The target is a bacterial SAM-dependent methyltransferase.

Target sequence: MRIDFHDACLRHFDDAERLFEVQRWANADHLFGISVECGLKCLMAAFGMKMEGDRPAEKADRVHTNRIWERYEAYRSGHGQGAHYALGADGNPFQNWDINQRYVHQGEFDHPYIAPHRAAAQEIRGLLKRAERDGFL

Starting minibinder sequence: MDLDEFTPNEREIFDIIANGYKASLYYDKWYSGTEDGVSAEEVEEQYRYYVRRNYQEFQDPEAKAIFRQ

Computed backbone of the complex, before any changes:
């Protein structure tokens, strides 16, 4: 089995959007977070992150969505073409996202909770599309 | 569970949820690789539990109204 962060980002985003359309807030937010994590790791690998098989070689890069933004900025800012891939927000919009929220009661999620996550996921998807056009992936 | 009674739209949404949850659980276990105490059997039990729970939510008339539009 081989991991493909590029495909996973795009697929999970599309699936999250479908769940969003039918108001499955918790399930949609879960997949938006996974989509963003995959997209950022895809770009981090393109910016020189070393891989050990199908996972990041450095333990510091083996993090989930809520902790990945600092790592992404480290690789992006250190790469000669990284200026075109800066994230729009100063903070991490996924600071309140956690992989274990997949076990949390659905009533803890609503549209206002996930809207900032969805917006950030759209931005990351846009960066991947830019990377495709630029031949960077 | 009787998945054959789902409309095509209900089945699509349910499959997205189940597949996304499965991917999340197995990748997280594999990815963090050094965590103590979480076996493959425990992951499968959590997966089956969550899938059944989502199936029960799909029986709610309000949910069906949204999925069948």
């Amino acid at each position: 089995m081989r991991i493909d962060f590029h495909d996973a980002c795009l697929r999970h985003f599309d699936d999250a959007e479908r769940l969003f359309e039918v108001q499955r807030w918790a399930n949609a937010d879960h997949l938006f977070g996974i989509s963003v994590e995959c997209g950022l790791k895809c770009l981090m690998a393109a910016f020189g992150m070393k891989m050990e098989g199908d996972r990041p070689a450095e333990k510091a890069d083996r993090v989930h969505t809520n902790r990945i933004w600092e790592r992404y900025e480290a690789y992006r800012s250190g790469h000669g073409q990284g200026a075109h891939y800066a994230l729009g927000a100063d903070g991490n919009p996924f600071q309140n996202w956690d992989i274990n929220q997949r076990y949390v009661h659905q009533g803890e999620f609503d549209h206002p909770y996930i809207a900032p996550h969805r917006a950030a996921a759209q931005e990351i998807r846009g960066l991947l599309k830019r990377a495709e056009r630029d031949g960077f992936l | 569970m009787d998945l054959d009674e789902f409309t095509p739209n209900e089945r699509e949404i349910f499959d997205i949820i189940a597949n996304g949850y499965k991917a999340s659980l197995y990748y997280d276990k594999w990815y963090s690789g050094t965590e103590d105490g979480v076996s493959a059997e425990e992951v499968e039990e959590q997966y089956r539990y969550y899938v059944r729970r989502n199936y029960q939510e799909f029986q709610d008339p309000e949910a069906k109204a949204i999925f069948r539009q």

All structures and binding effects here are computed rather than measured, and they may be mistaken.

Trial 1. With the starting minibinder as the parent sequence, does mutating Phe58 to Leu and Ile66 to Glu raise, lower or preserve predicted binding?

Result: It lowers predicted binding. In the parent sequence, Ile66 on helix 3 rests against the target's Val22 and Gln23, while Phe58 on helix 2 only grazes target Arg24. The variant cannot be placed reliably on the target, so its contacts are unknown. A charged glutamate probably suits the nonpolar valine poorly, though either mutation could be responsible. Neither is kept.

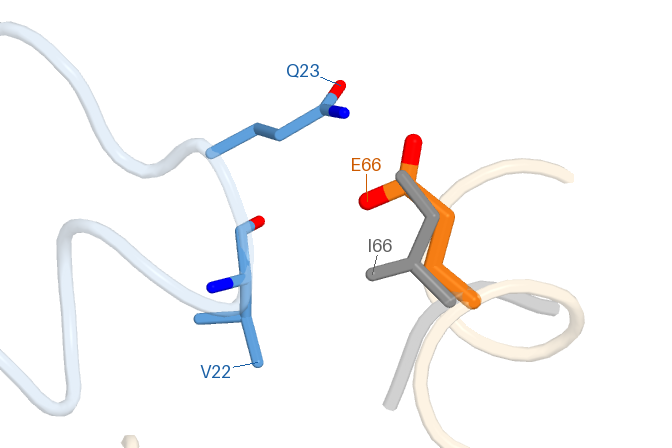
Binder Ile66 to Glu, with the old side chain in gray, the new one in orange, and target Val22 and Gln23 in blue. In every panel, a dashed line is a polar contact in that particular model; the description keeps to bonds found in a majority of the models.

Trial 2. Is the Ile17 to Trp variant predicted to be an improvement on the parent sequence?

Result: No, it is a large step backward. Binder Ile17, on helix 1, fits against the target's Leu19, Arg24 and Asn27. With tryptophan there, no dependable model of the complex emerges. The indole ring is plausibly too large for the space, and isoleucine stays.

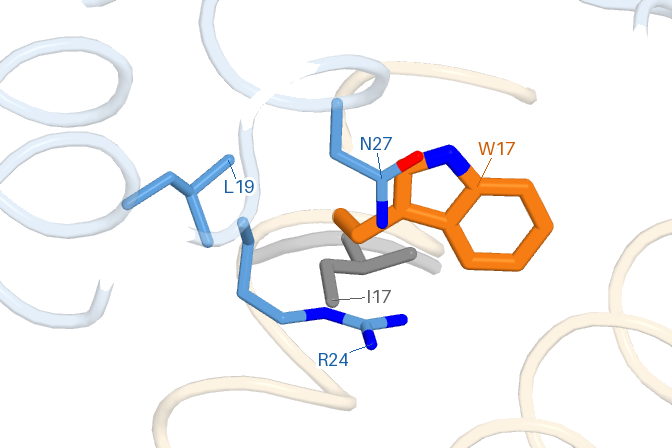
Binder Ile17 to Trp, with target Leu19, Arg24 and Asn27.

Trial 3. True or false: Tyr50 to Leu is expected to cost the binder some of its binding.

Result: False; the predicted gain is large. On the binder's helix 2, Tyr50 hydrogen-bonds to target Asn27, whereas leucine lies against target Arg102 and Tyr103. This suggests that nonpolar contact with the arginine's stalk and the aromatic ring is worth more here than the hydrogen bond. Leu50 joins the parent sequence.

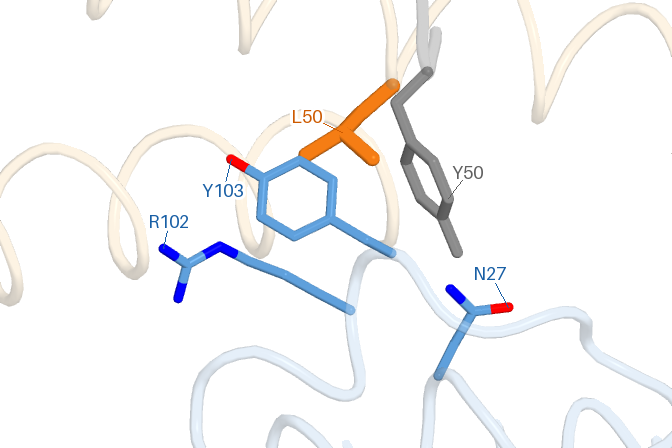
Binder Tyr50 to Leu, with target Asn27, Arg102 and Tyr103.

Trial 4. Evaluate Arg53 to Tyr: is it modelled as a better binder, a worse binder or an equivalent one?

Result: A far worse binder, by prediction. Arg53, on the binder's helix 2, hydrogen-bonds to the backbone of target Arg102 and Tyr103 and leans on that tyrosine. Its replacement bonds to the backbone of target Gln106 instead. Among other shifts, binder Tyr27 loses its hydrogen bond to target Glu37. The long arginine seems to anchor helix 2 in a way that a stiff ring with a hydroxyl cannot, and it stays.

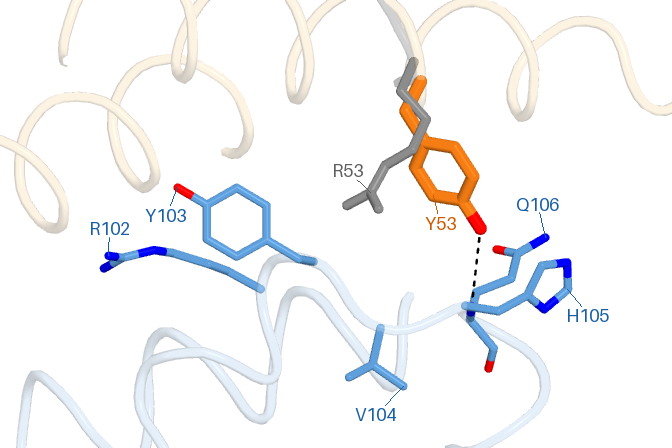
Binder Arg53 to Tyr, with the target stretch from Arg102 to Gln106.

Trial 5. A quick check on Asp28 to Ile with Gln46 to Met: predicted gain, loss or wash?

Result: A large loss. On the binder's helix 1, Ile28 still touches target His64 and Ile99, but lacks the aspartate's hydrogen bond to that histidine and its salt bridge to target Arg102. On helix 2, Met46 remains against target Tyr103 without the glutamine's hydrogen bond. The cost could come from lost polar contacts or from the branched bulk of isoleucine, and the pair does not separate these. Both mutations are dropped.

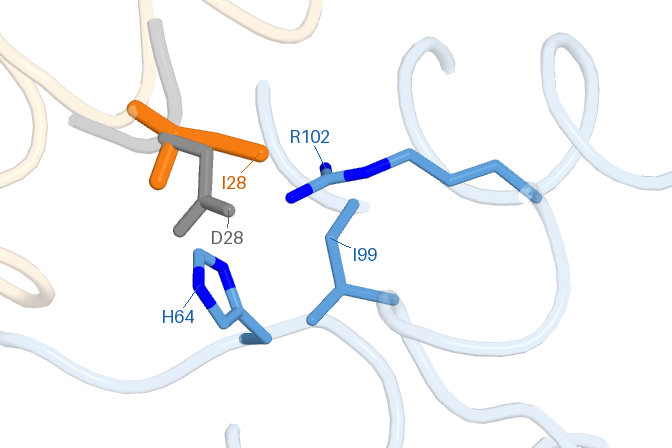
Binder Asp28 to Ile, with target His64, Ile99 and Arg102.

Trial 6. Is Ser24 to Met with Tyr27 to Asp predicted to strengthen or weaken binding?

Result: It is predicted to weaken binding greatly. Both positions lie on the binder's helix 1. Ser24 hydrogen-bonds to target His30 and Arg102, whereas methionine presses against target His30, Ile34, Trp97 and Ile99. Binder Tyr27 contacts target Phe5 and hydrogen-bonds to target Glu37 and Lys41, whereas aspartate brings a negative charge close to that glutamate. Repulsion and the loss of a small polar residue may both contribute. The parent sequence is unchanged.

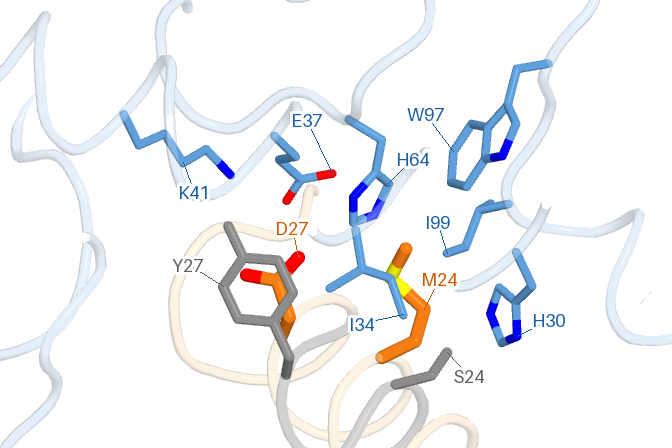
Binder Ser24 to Met and Tyr27 to Asp, with target His30, Ile34, Glu37, Lys41, Trp97 and Ile99.

Trial 7. Indicate whether Ser24 to Ala with Ser32 to Asp raises, lowers or preserves predicted binding.

Result: It lowers predicted binding sharply. Binder Ala24 touches target Ile34 but has no hydroxyl to bond with target His30 and Arg102. Further along helix 1, Ser32 skims a patch that includes target Glu37 and Lys41, and aspartate finds no lasting contact there. The missing hydroxyl at position 24 is a reasonable suspect, although the added charge could matter too. Neither mutation is kept.

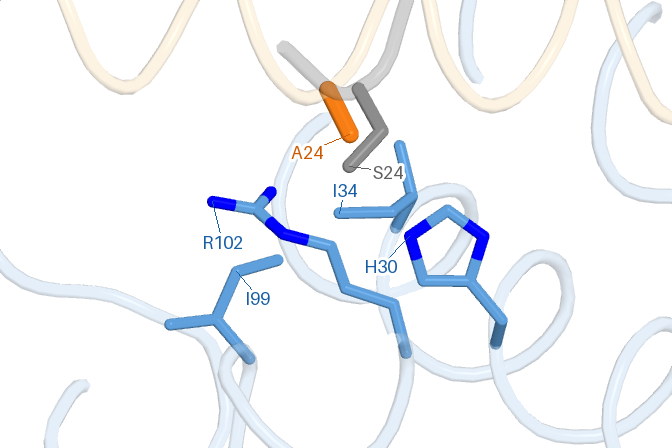
Binder Ser24 to Ala, with target His30, Ile34, Ile99 and Arg102.

Trial 8. Would Asp28 to Ala with Ala63 to Val be a predicted improvement on the parent sequence?

Result: Yes, an improvement. Binder Ala28 gives up the hydrogen bond to target His64 and the salt bridge to target Arg102, and only brushes target Ile99. However, Glu35 in the binder's loop now pairs with that arginine, which may compensate. On helix 3, Val63 reaches target Arg24, where alanine had no consistent contact. The credit cannot be divided, and both mutations enter the parent sequence.

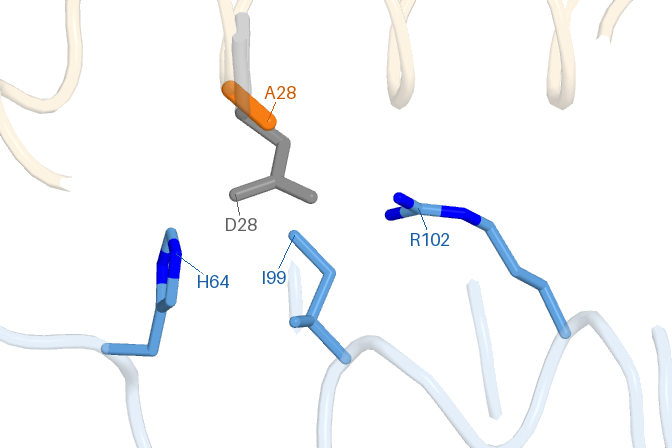
Binder Asp28 to Ala, with target His64, Ile99 and Arg102.

Trial 9. True or false: Tyr27 to Ala with Leu50 to Tyr would cost the binder some predicted binding.

Result: True, much predicted binding is lost, and the variant's placement on the target is uncertain. Alanine removes the binder ring that meets target Ile3, Glu37 and Lys41, while Tyr50 replaces the leucine lying against target Arg102 and Tyr103. Since leucine alone outperforms tyrosine in trial 3, that reversal probably explains at least part of the loss. Both mutations are discarded.

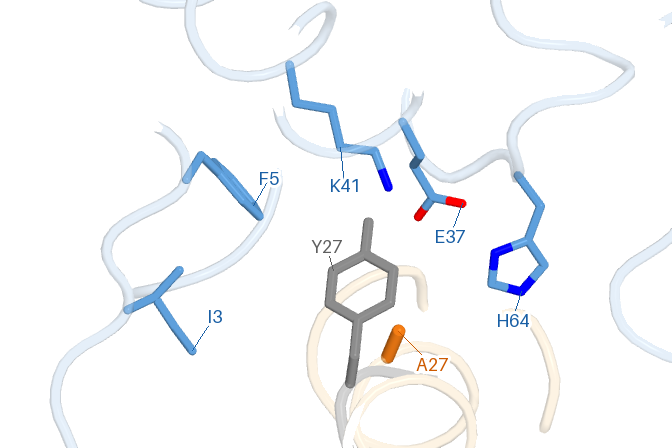
Binder Tyr27 to Ala, with target Ile3, Phe5, Glu37 and Lys41.

Trial 10. Evaluate Asn9 to Gln with Tyr27 to Lys: is the predicted binder better, worse or equivalent?

Result: Worse. Early in the binder's helix 1, Asn9 hydrogen-bonds to target Arg18, which the longer glutamine scarcely meets. Binder Lys27 loses the tyrosine's contacts and, instead of pairing with target Glu37, sits near the like charge of target Arg11. With both signs of charge nearby, position 27 may be better left neutral, though its effect is not isolated here. The parent sequence stands.

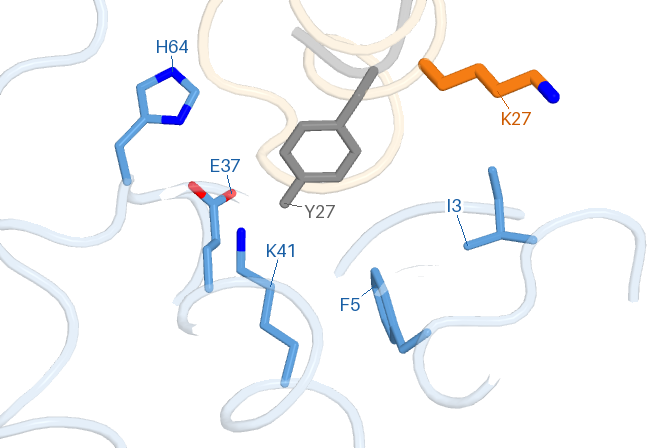
Binder Tyr27 to Lys, with target Ile3, Phe5, Glu37 and Lys41.

Trial 11. A quick check on Ala23 to Glu: computed gain, loss or wash?

Result: A wash. Ala23, on the binder's helix 1, hardly reaches target His12. Glutamate lies against that histidine and forms a salt bridge with target Arg11. Meanwhile, binder Tyr21 loses its packing against target Arg102, and binder Ser24 its hydrogen bond to the same residue, so gains and losses may cancel. Alanine is retained.

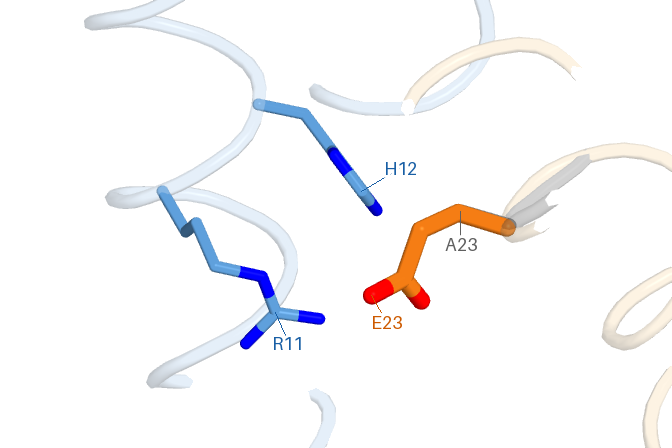
Binder Ala23 to Glu, with target Arg11 and His12.

Trial 12. Is Ile13 to Tyr with Lys29 to Trp predicted to strengthen or weaken binding?

Result: It is predicted to weaken it. On the binder's helix 1, Ile13 nestles against target Arg18, Leu19 and Val22. Tyrosine loses the valine, and nearby binder Ile16 loses contact with the arginine and leucine, as though the ring disturbs a close fit. Neither lysine nor tryptophan at binder position 29 holds a contact with the target, so the contacts cannot explain any effect there. Neither mutation is carried forward.

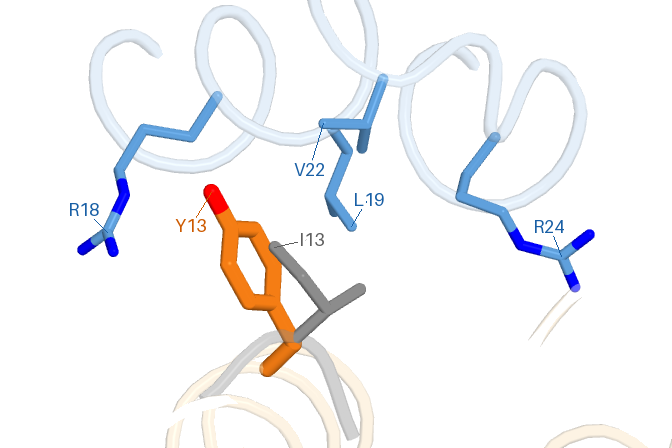
Binder Ile13 to Tyr, with target Arg18, Leu19, Val22 and Arg24.

Trial 13. Indicate whether Phe67 to Trp raises, lowers or preserves modelled binding.

Result: It lowers modelled binding. On the binder's helix 3, tryptophan keeps the phenylalanine's contact with target Val22 and also reaches target Arg24. Yet binder Val63 comes away from that arginine, and binder Ile66 from that valine. The larger ring appears to gain its contact at its neighbors' expense, and it is not kept.

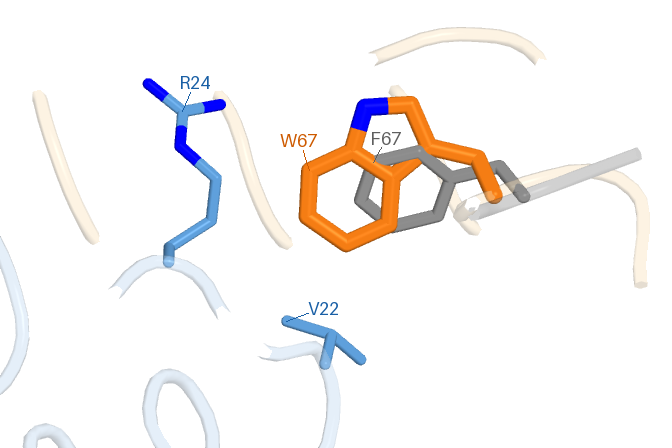
Binder Phe67 to Trp, with target Val22 and Arg24.

Trial 14. Is Tyr27 to Met with Phe67 to Leu predicted to improve on the parent sequence?

Result: Yes, it is an improvement. Binder Met27 forgoes the hydrogen bonds to target Glu37 and Lys41 and lies along target Phe5 and Glu37. Binder Leu67 keeps the contact with target Val22. Elsewhere, binder Ser32 gains a hydrogen bond to the backbone of target Val63, and binder Ile66 meets target Gln23. Slimmer side chains may let the helices settle more closely, but neither mutation is tested alone. Both join the parent sequence.

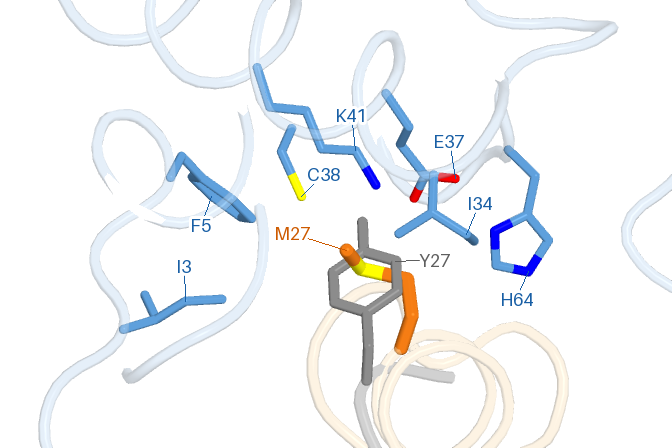
Binder Tyr27 to Met, with target Ile3, Phe5, Glu37 and Lys41.

Trial 15. True or false: Ile17 to Leu with Thr34 to Gly is expected to cost some binding.

Result: True, the predicted loss is large. Binder Leu17 touches target Leu19 and Asn27 just as isoleucine does. In the binder's loop, Thr34 rests on and hydrogen-bonds to target His64, and glycine does neither. Binder Tyr21 and Ser24 also lose interactions with target Arg102. A looser loop is a plausible cause, although leucine's different shape cannot be excluded. Both mutations are dropped.

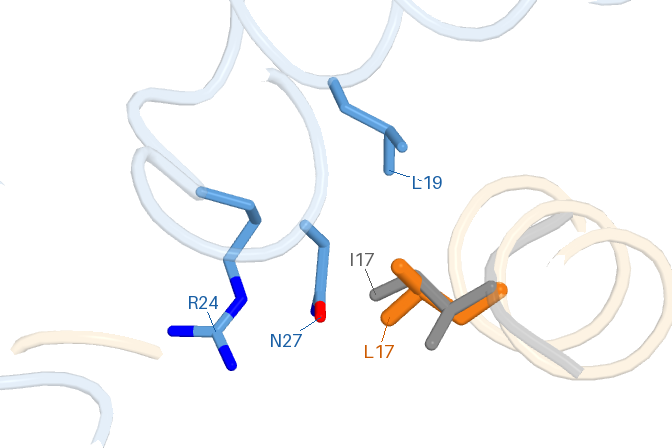
Binder Ile17 to Leu, with target Leu19, Arg24 and Asn27.

Trial 16. Evaluate Leu67 to Ile: is the modelled binder better, worse or equivalent?

Result: About equivalent. Either side chain on helix 3 sits against target Val22, suggesting that branching matters little here. Binder Asn9 loses its hydrogen bond to target Arg18 without an evident net cost. Leucine stays.

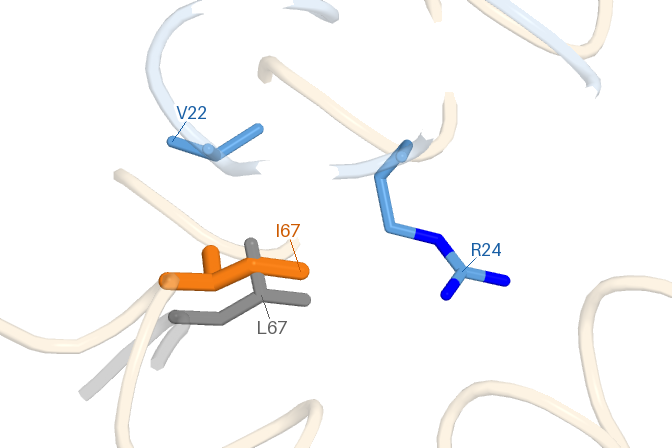
Binder Leu67 to Ile, with target Val22 and Arg24.

The best design overall is the variant from trial 14, which is predicted to bind far better than the start and has a confidently modelled interface. It carries Tyr27 to Met, Asp28 to Ala, Tyr50 to Leu, Ala63 to Val and Phe67 to Leu.

Final sequence: MDLDEFTPNEREIFDIIANGYKASLYMAKWYSGTEDGVSAEEVEEQYRYLVRRNYQEFQDPEVKAILRQ

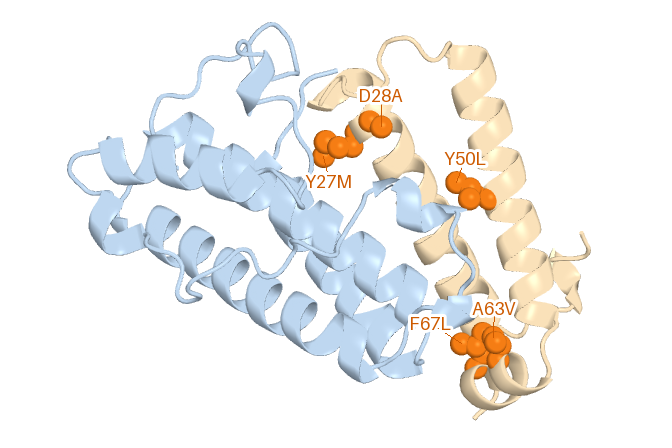
The whole final complex, with the target in pale blue, the binder in pale orange, and side chains that differ from the start as orange spheres.

Against this target, the predictions favor moderately sized aliphatic side chains at the main packing sites. The clearest case is binder Leu50 against target Arg102 and Tyr103. Binder Ile13, Ile16 and Ile17 cover the surface around target Leu19, while binder Val63, Ile66 and a leucine or isoleucine at 67 cover target Val22 to Arg24. Neutral, flexible Met27 and small Ala28 are also favored in the binder, though, like Val63, only on the evidence of paired mutations.

Among polar contacts, the predictions most clearly favor binder Arg53 on the backbone of target Arg102 and Tyr103. Paired mutations also suggest keeping the small hydroxyl side chains of binder Ser24 and Thr34, which meet target His30 and His64 respectively. The predictions disfavor tryptophan at binder positions 17 and 67 and tyrosine at 50 and 53. More tentatively, they argue against tyrosine at 13, glutamate at 66 and a charge of either sign at 27.